Side-chain choices in a minibinder for a DUF1659 protein

How can one small protein cover nonpolar side chains, pair with exposed backbone and accommodate positive charges at once? This site on a DUF1659 domain-containing protein from Bacillota presents all three, across a helix, a strand edge and their neighboring loops. All structures here are computed, and each outcome rests on a model's assessment of the interface rather than on a measurement.

Target sequence: MANSTLTDSSLRLEFGKGTEQGSEKQLITSKSFHNVKTTATSDQLYAIAQAVASLQKLPLLTIERKDSSKIVEA

Starting binder, 92 residues: SKASAEAVILIDKDGRVYAVVILRDKNGRDVARIMKNMTKKEFEKELKRLLKKYGVDPEDVEFIFDPPPHFKEQLDKDDKLMKELFKGFPNQ

Computed backbone of the complex, before any changes:
Amino acid sequence: MANSTLTDSSLRLEFGKGTEQGSEKQLITSKSFHNVKTTATSDQLYAIAQAVASLQKLPLLTIERKDSSKIVEA
Amino acid sequence: SKASAEAVILIDKDGRVYAVVILRDKNGRDVARIMKNMTKKEFEKELKRLLKKYGVDPEDVEFIFDPPPHFKEQLDKDDKLMKELFKGFPNQ
């Protein structure tokens, strides 16, 4: 039997920078915070993402949680 | 590969500085630091300390002096949430 243990969580936010001149392509800038507590819930991460977004004027487009787990024999 | 920083700054009518500084290290990882109710001298000293800590050239700092509405209140909320959800913030 194998167990999975969550060992690292990070939060990636993507903000819009408008479109490139003469193009419909959306320009993106991102922020990636790698010291997120593994116990953080999606609701908690959503709340902090919205709060961080309110500290600047670029629109928040994407909220991603990236998790890493260690798989070991039980 | 090149470290940088972005600072959103409010200076209130009493000359007090409120800021969020997001520093990007050489690996592209971001760290946020919140500064509240500082004099200009205190802000400059703490900013210099952070730039040295993360290896950021002062020329690679973007300053944004047009913060969104309710910036002070949002800084307090963000500070509390960051302390709850990030390991070692603000003590790391």
């Amino acid at each position: 039997m194998a167990n999975s243990t969550l060992t690292d969580s990070s939060l990636r936010l993507e903000f819009g920078k408008g479109t490139e001149q003469g193009s419909e392509k959306q320009l993106i800038t991102s922020k990636s915070f790698h010291n997120v507590k593994t116990t953080a819930t999606s609701d908690q991460l959503y709340a902090i993402a919205q709060a961080v977004a309110s500290l600047q004027k670029l629109p928040l487009l994407t909220i991603e949680r990236k998790d890493s787990s260690k798989i070991v024999e039980a | 590969s090149k470290a940088s920083a972005e600072a959103v700054i409010l200076i209130d009518k009493d000359g007090r500085v409120y800021a969020v500084v997001i520093l990007r290290d050489k690996n592209g990882r971001d760290v946020a630091r919140i500064m509240k109710n500082m004099t200009k001298k205190e802000f400059e000293k703490e900013l210099k300390r952070l730039l040295k800590k993360y290896g950021v050239d002062p020329e690679d700092v973007e300053f944004i002096f047009d913060p969104p509405p309710h910036f002070k209140e949002q800084l307090d909320k963000d500070d509390k949430l960051m302390k709850e959800l990030f390991k070692g913030f603000p003590n790391q």

Each trial modifies the best design so far, called the parent, and is compared with it. Residues belong to the binder unless marked as the target's.

Q: Would the E6R variant be preferred over the parent for engaging the target?

A: No, the parent is predicted to bind better. E6, on the binder's first strand, forms a salt bridge with target K31, and with arginine there the model cannot place the binder reliably. Reversing the charge probably turns attraction into repulsion.

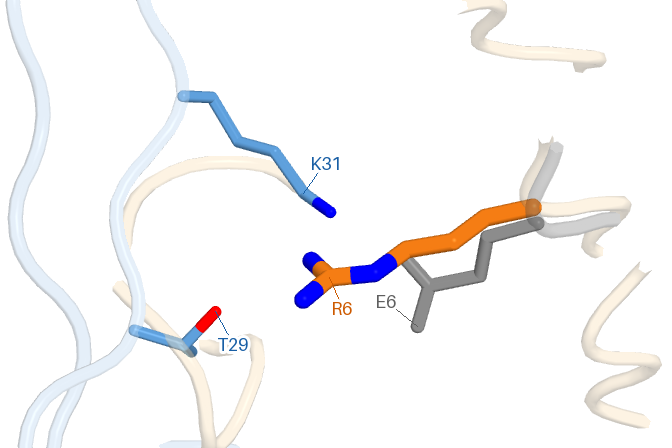
E6R near target T29 and K31, overlaid on the parent's pose, with the old side chain gray, the new one orange and target residues blue. Dashes in these pictures mark polar contacts in a single prediction; only those that persist from model to model count as bonds in the text.

Q: If K83Y were made, would you expect a stronger or weaker binder?

A: Weaker, by prediction. K83, on the binder's second helix, only grazes target K37, yet the tyrosine variant has no dependable pose. So slight a contact does not explain the loss.

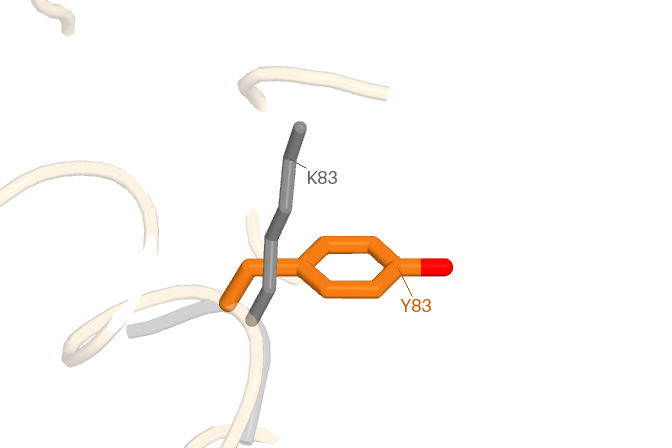
K83Y, with no target residue near enough to be drawn.

Q: If we make D66W, do we lose affinity?

A: Yes, predicted affinity falls. D66 reaches from a loop to form a salt bridge with target K57. Tryptophan is bulky and uncharged, either of which could explain why the variant's placement becomes uncertain.

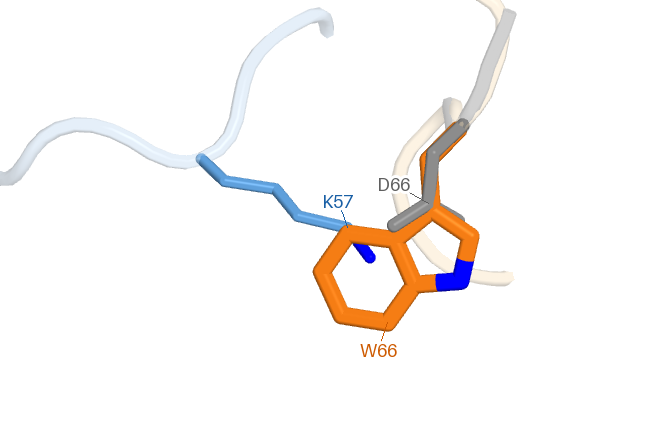
D66W beside target K57, overlaid on the parent's pose.

Q: Does the D78K variant bind the target more tightly than the parent does?

A: No, less tightly in the model. D78, on the second helix, lies against target A51 and L55, whereas the lysine variant docks unreliably. A long, positively charged side chain may be a poor match for this nonpolar patch.

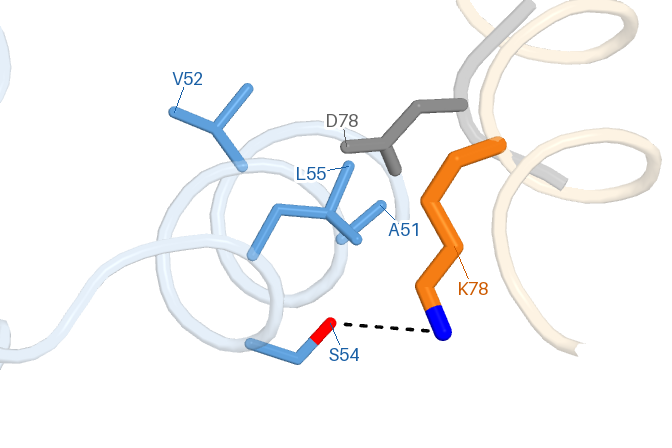
D78K with target A51, V52, S54 and L55.

Q: What are V8E and P68K together likely to do to binding?

A: They are predicted to diminish it. V8, on the first strand, brushes target L55, and the loop residue P68 rests on target L55 and Q56. The variant has no clear pose. Two new charges near a leucine could be costly, as could losing proline's rigidity, but neither substitution is tested alone.

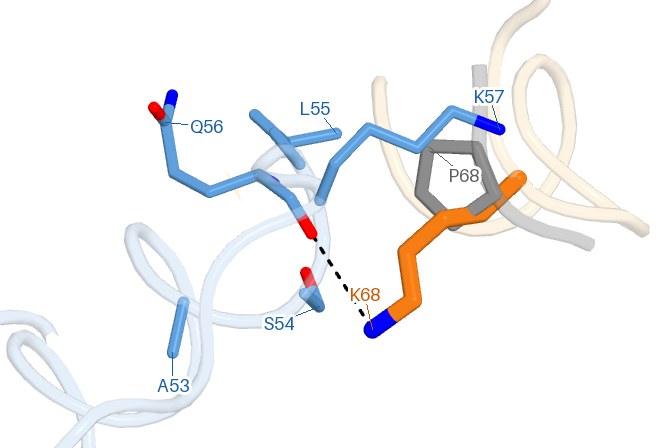
P68K with target A53 through K57.

Q: True or false: with A32W and D66W, the binder no longer binds as well as the parent.

A: True, it is predicted to bind less well. In the parent, A32 on the third strand just reaches target F33, and D66 pairs with target K57; the variant cannot be positioned with confidence. Since D66W is unfavorable alone, the effect of A32W remains unknown.

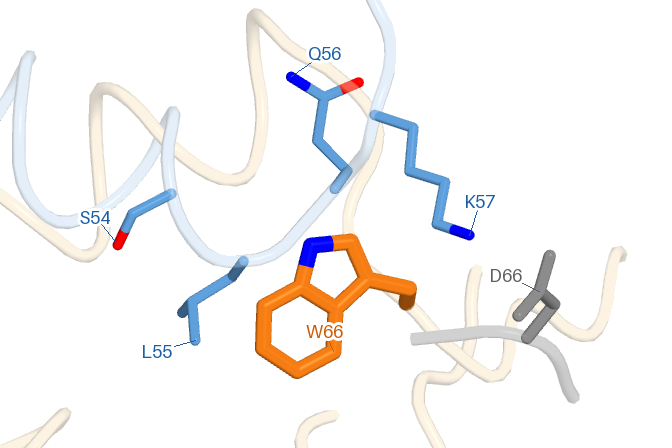
D66W with target S54 through K57, overlaid on the parent's pose.

Q: Would the R24Y variant be preferred over the parent?

A: No, the parent has better modelled binding. R24, on the second strand, donates a hydrogen bond to the backbone of target S30. Tyrosine leaves the pose in doubt, perhaps because its rigid ring cannot put a donor where flexible arginine does.

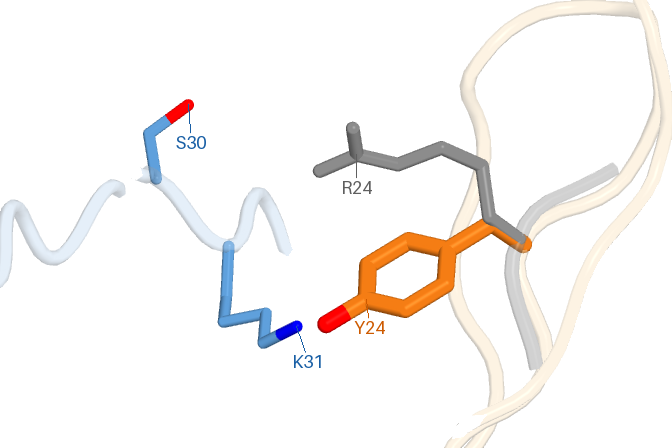
R24Y near target S30 and K31, overlaid on the parent's pose.

Q: If V20F were made, would you expect a stronger or weaker binder?

A: Far stronger, by prediction, and this variant becomes the parent. Both valine and phenylalanine reach from the second strand to target L55, but the larger ring plausibly fills the space more completely. Elsewhere, V8 now settles against target L55 and I22 against target F33. The gain comes despite three losses: the salt bridge from D66 to target K57, the contact of P68 with target Q56, and the hydrogen bond from Q74 to target S54.

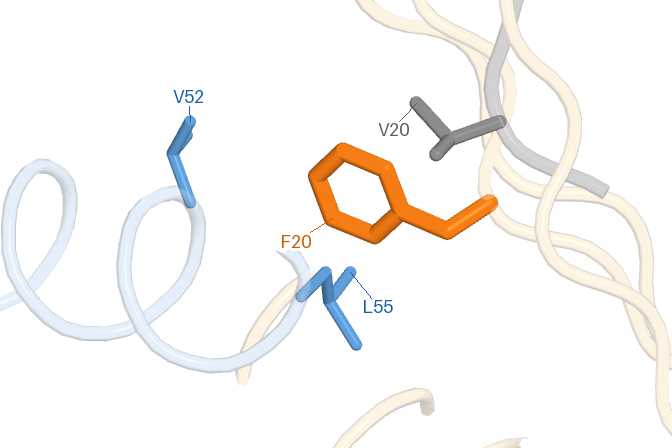
V20F with target V52 and L55.

Q: If we make V31F and L85N, do we lose affinity?

A: No, we gain predicted affinity, and both substitutions are carried forward. On the third strand, V31 skims target F33, while F31 skims target F33 and N35. On the second helix, N85 keeps leucine's backbone hydrogen bond with target K37 and its packing against target A40, Q44 and I48. M82 loses contact with target I48. These small shifts do not reveal which substitution helps.

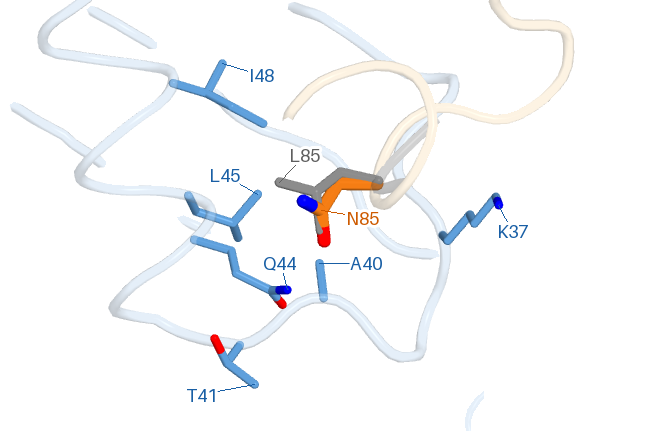
L85N among target K37, A40, T41, Q44, L45 and I48.

Q: Does the variant with R29K and N85P bind more tightly than the parent does?

A: No, far less tightly in the model. On the third strand, K29 touches target H34 just as arginine does. P85 keeps the backbone bond with target K37 and the contact with target I48, but loses target A40 and Q44. E84 replaces K83 in bonding to target K37, and D78 gains contact with target A51. Proline may distort the helix end and weaken its packing, though R29K could share the blame.

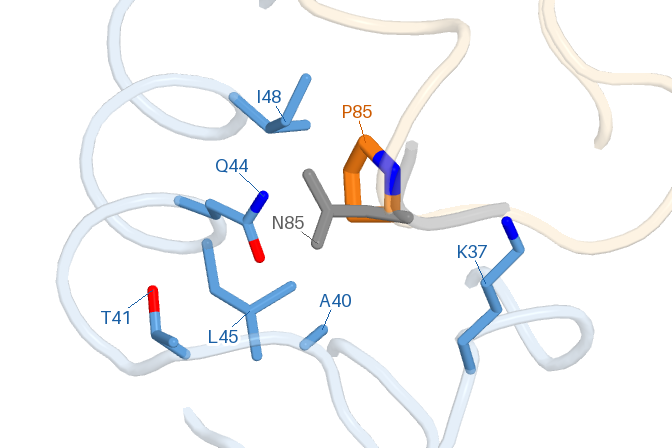
N85P among target K37, A40, T41, Q44, L45 and I48.

Q: What is N85L likely to do to binding?

A: Likely nothing: predicted binding is about the same, and the parent keeps N85. Leucine loses target A40 but preserves the backbone bond with target K37 and the packing against target Q44 and I48. Because undoing L85N makes so little difference, the earlier joint gain appears to come from V31F.

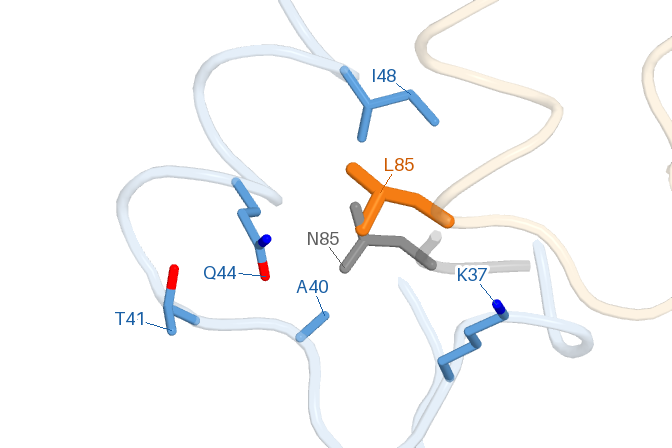
N85L among target K37, A40, T41, Q44 and I48.

Q: True or false: with I22R and R24S, the binder no longer binds as well as the parent.

A: True, it is predicted to bind far less well. On the parent's second strand, I22 lies against target K31 and F33, and R24 bonds to the backbone of target S30. No trustworthy pose emerges for the variant. Arginine may be repelled by the target lysine, and serine may be too short to keep the hydrogen bond, but their effects cannot be separated.

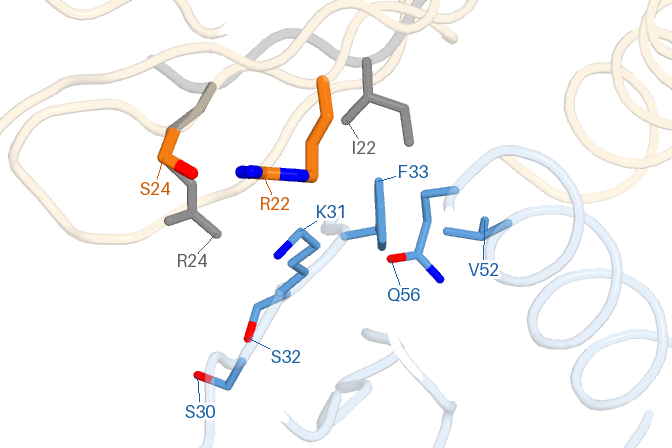
I22R and R24S with target S30 through F33, V52 and Q56.

Q: Would the L81M variant be preferred over the parent?

A: No, the parent is expected to bind better. Either side chain meets target A47 and I48 from the second helix, so the contacts offer no explanation. Branched leucine might fit more snugly than flexible methionine.

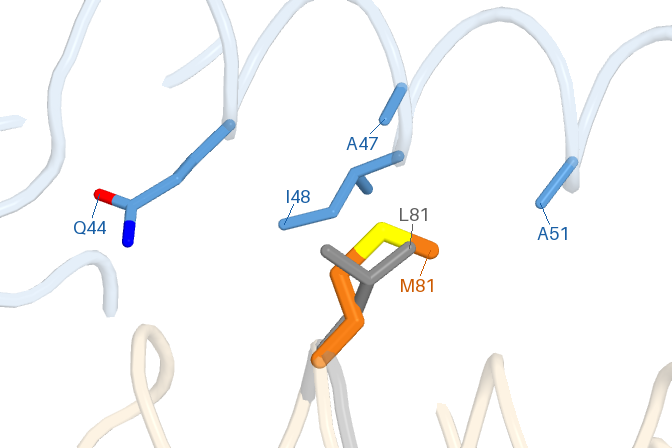
L81M with target Q44, A47, I48 and A51.

Q: If D30I were made, would you expect a stronger or weaker binder?

A: Far weaker, by prediction. D30, on the third strand, lies along target K31, S32 and F33, and bonds to the backbone of target S32 through both its own backbone and its side chain. Isoleucine's side chain cannot form hydrogen bonds, and the variant's pose is uncertain, suggesting that aspartate helps secure the strand pairing.

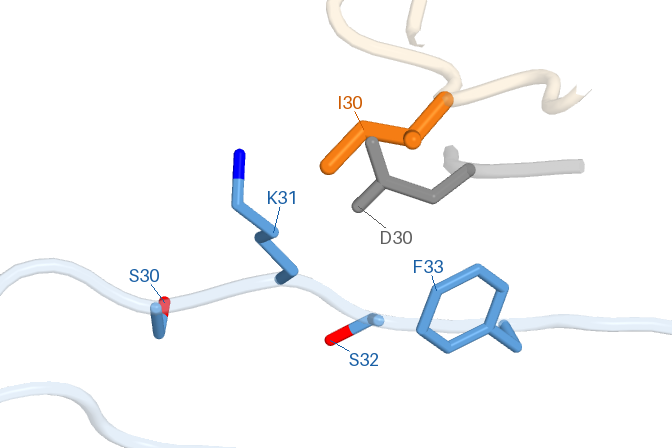
D30I beside target S30 through F33.

Q: If we make F31I, do we lose affinity?

A: Yes, predicted affinity falls sharply. F31 lightly touches target F33 and N35, while isoleucine grazes only the former. K87 also loses contact with target V36, and E84 gains a hydrogen bond to target K37. These changes hardly account for so large a drop, but phenylalanine now outranks both valine and isoleucine here, so its ring may help shape the binder locally.

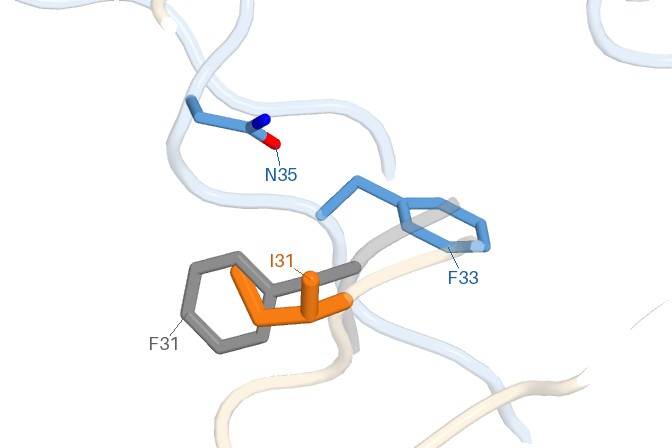
F31I with target F33 and N35.

Q: Does the variant with F20L and K87T bind more tightly than the parent does?

A: No, far less tightly in the model. L20 still meets target L55. In the binder's last loop, T87 keeps the backbone pairing with target N35 and the contact with target K37, but lacks lysine's packing against target N35 and V36. Among other shifts, D66 regains its salt bridge with target K57. Both new side chains are smaller and may cover less surface, so either or both could be responsible.

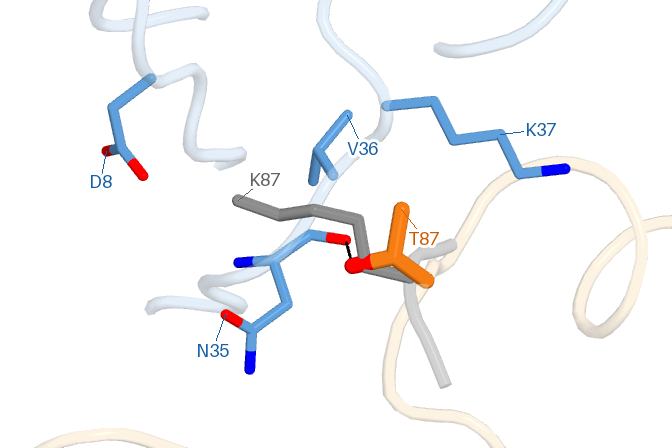
K87T with target D8, N35, V36 and K37.

Q: What is D78L likely to do to binding?

A: It is predicted to enhance it, and the substitution is kept. In this parent D78 scarcely reaches target A51, whereas leucine nestles against target I48, A51, V52 and L55. F20 also gains target V52 and A32 gains target F33, although K83 and K87 each lose a hydrogen bond and R24 sits near the like charge of target K31. Together with D78K, this suggests that the patch prefers a nonpolar side chain to a charge of either sign.

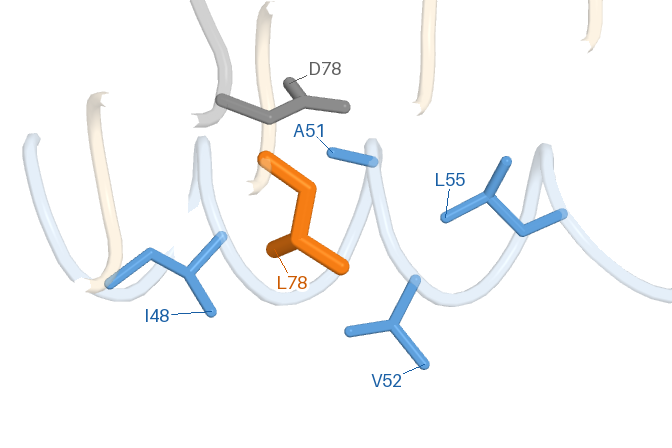
D78L with target I48, A51, V52 and L55.

The best design overall carries V20F, V31F, D78L and L85N. Its interface is modelled with confidence, and it is predicted to bind far better than the starting binder.

Final sequence: SKASAEAVILIDKDGRVYAFVILRDKNGRDFARIMKNMTKKEFEKELKRLLKKYGVDPEDVEFIFDPPPHFKEQLDKLDKLMKENFKGFPNQ

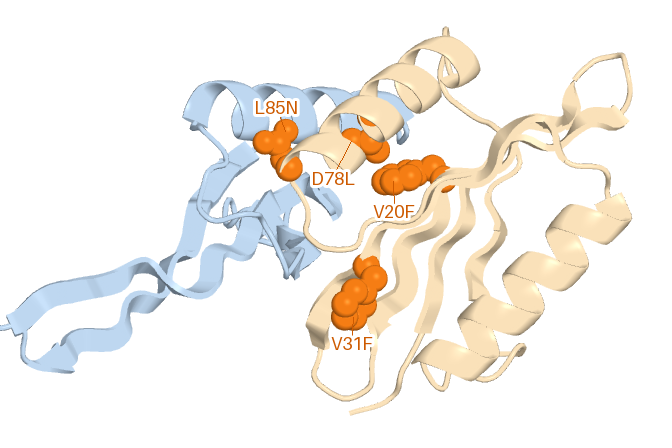
The final complex, with the target pale blue, the binder pale orange and the side chains that differ from the start as orange spheres.

What, then, does this target want? Along its helix, from target A47 to L55, the predictions favor well-fitted nonpolar side chains: phenylalanine at binder position 20 and leucine at 78 and 81, alongside P68, F71 and L75. Along the target's strand, they favor D30 and R24 for hydrogen bonds to its backbone, with I22 packing nearby, and phenylalanine at 31 despite its light contact. F86 and K87 cover the adjoining target loop, while position 85 accepts asparagine or leucine. The acidic E6 and D66 suit target K31 and K57.

The predictions disfavor arginine at 6, lysine at 78, isoleucine at 30 or 31, tyrosine at 24 or 83, tryptophan at 66 and methionine at 81. New charges at 8, 22 or 68, proline at 85 and smaller side chains at 20 and 87 also merit caution, although that evidence comes mostly from paired substitutions.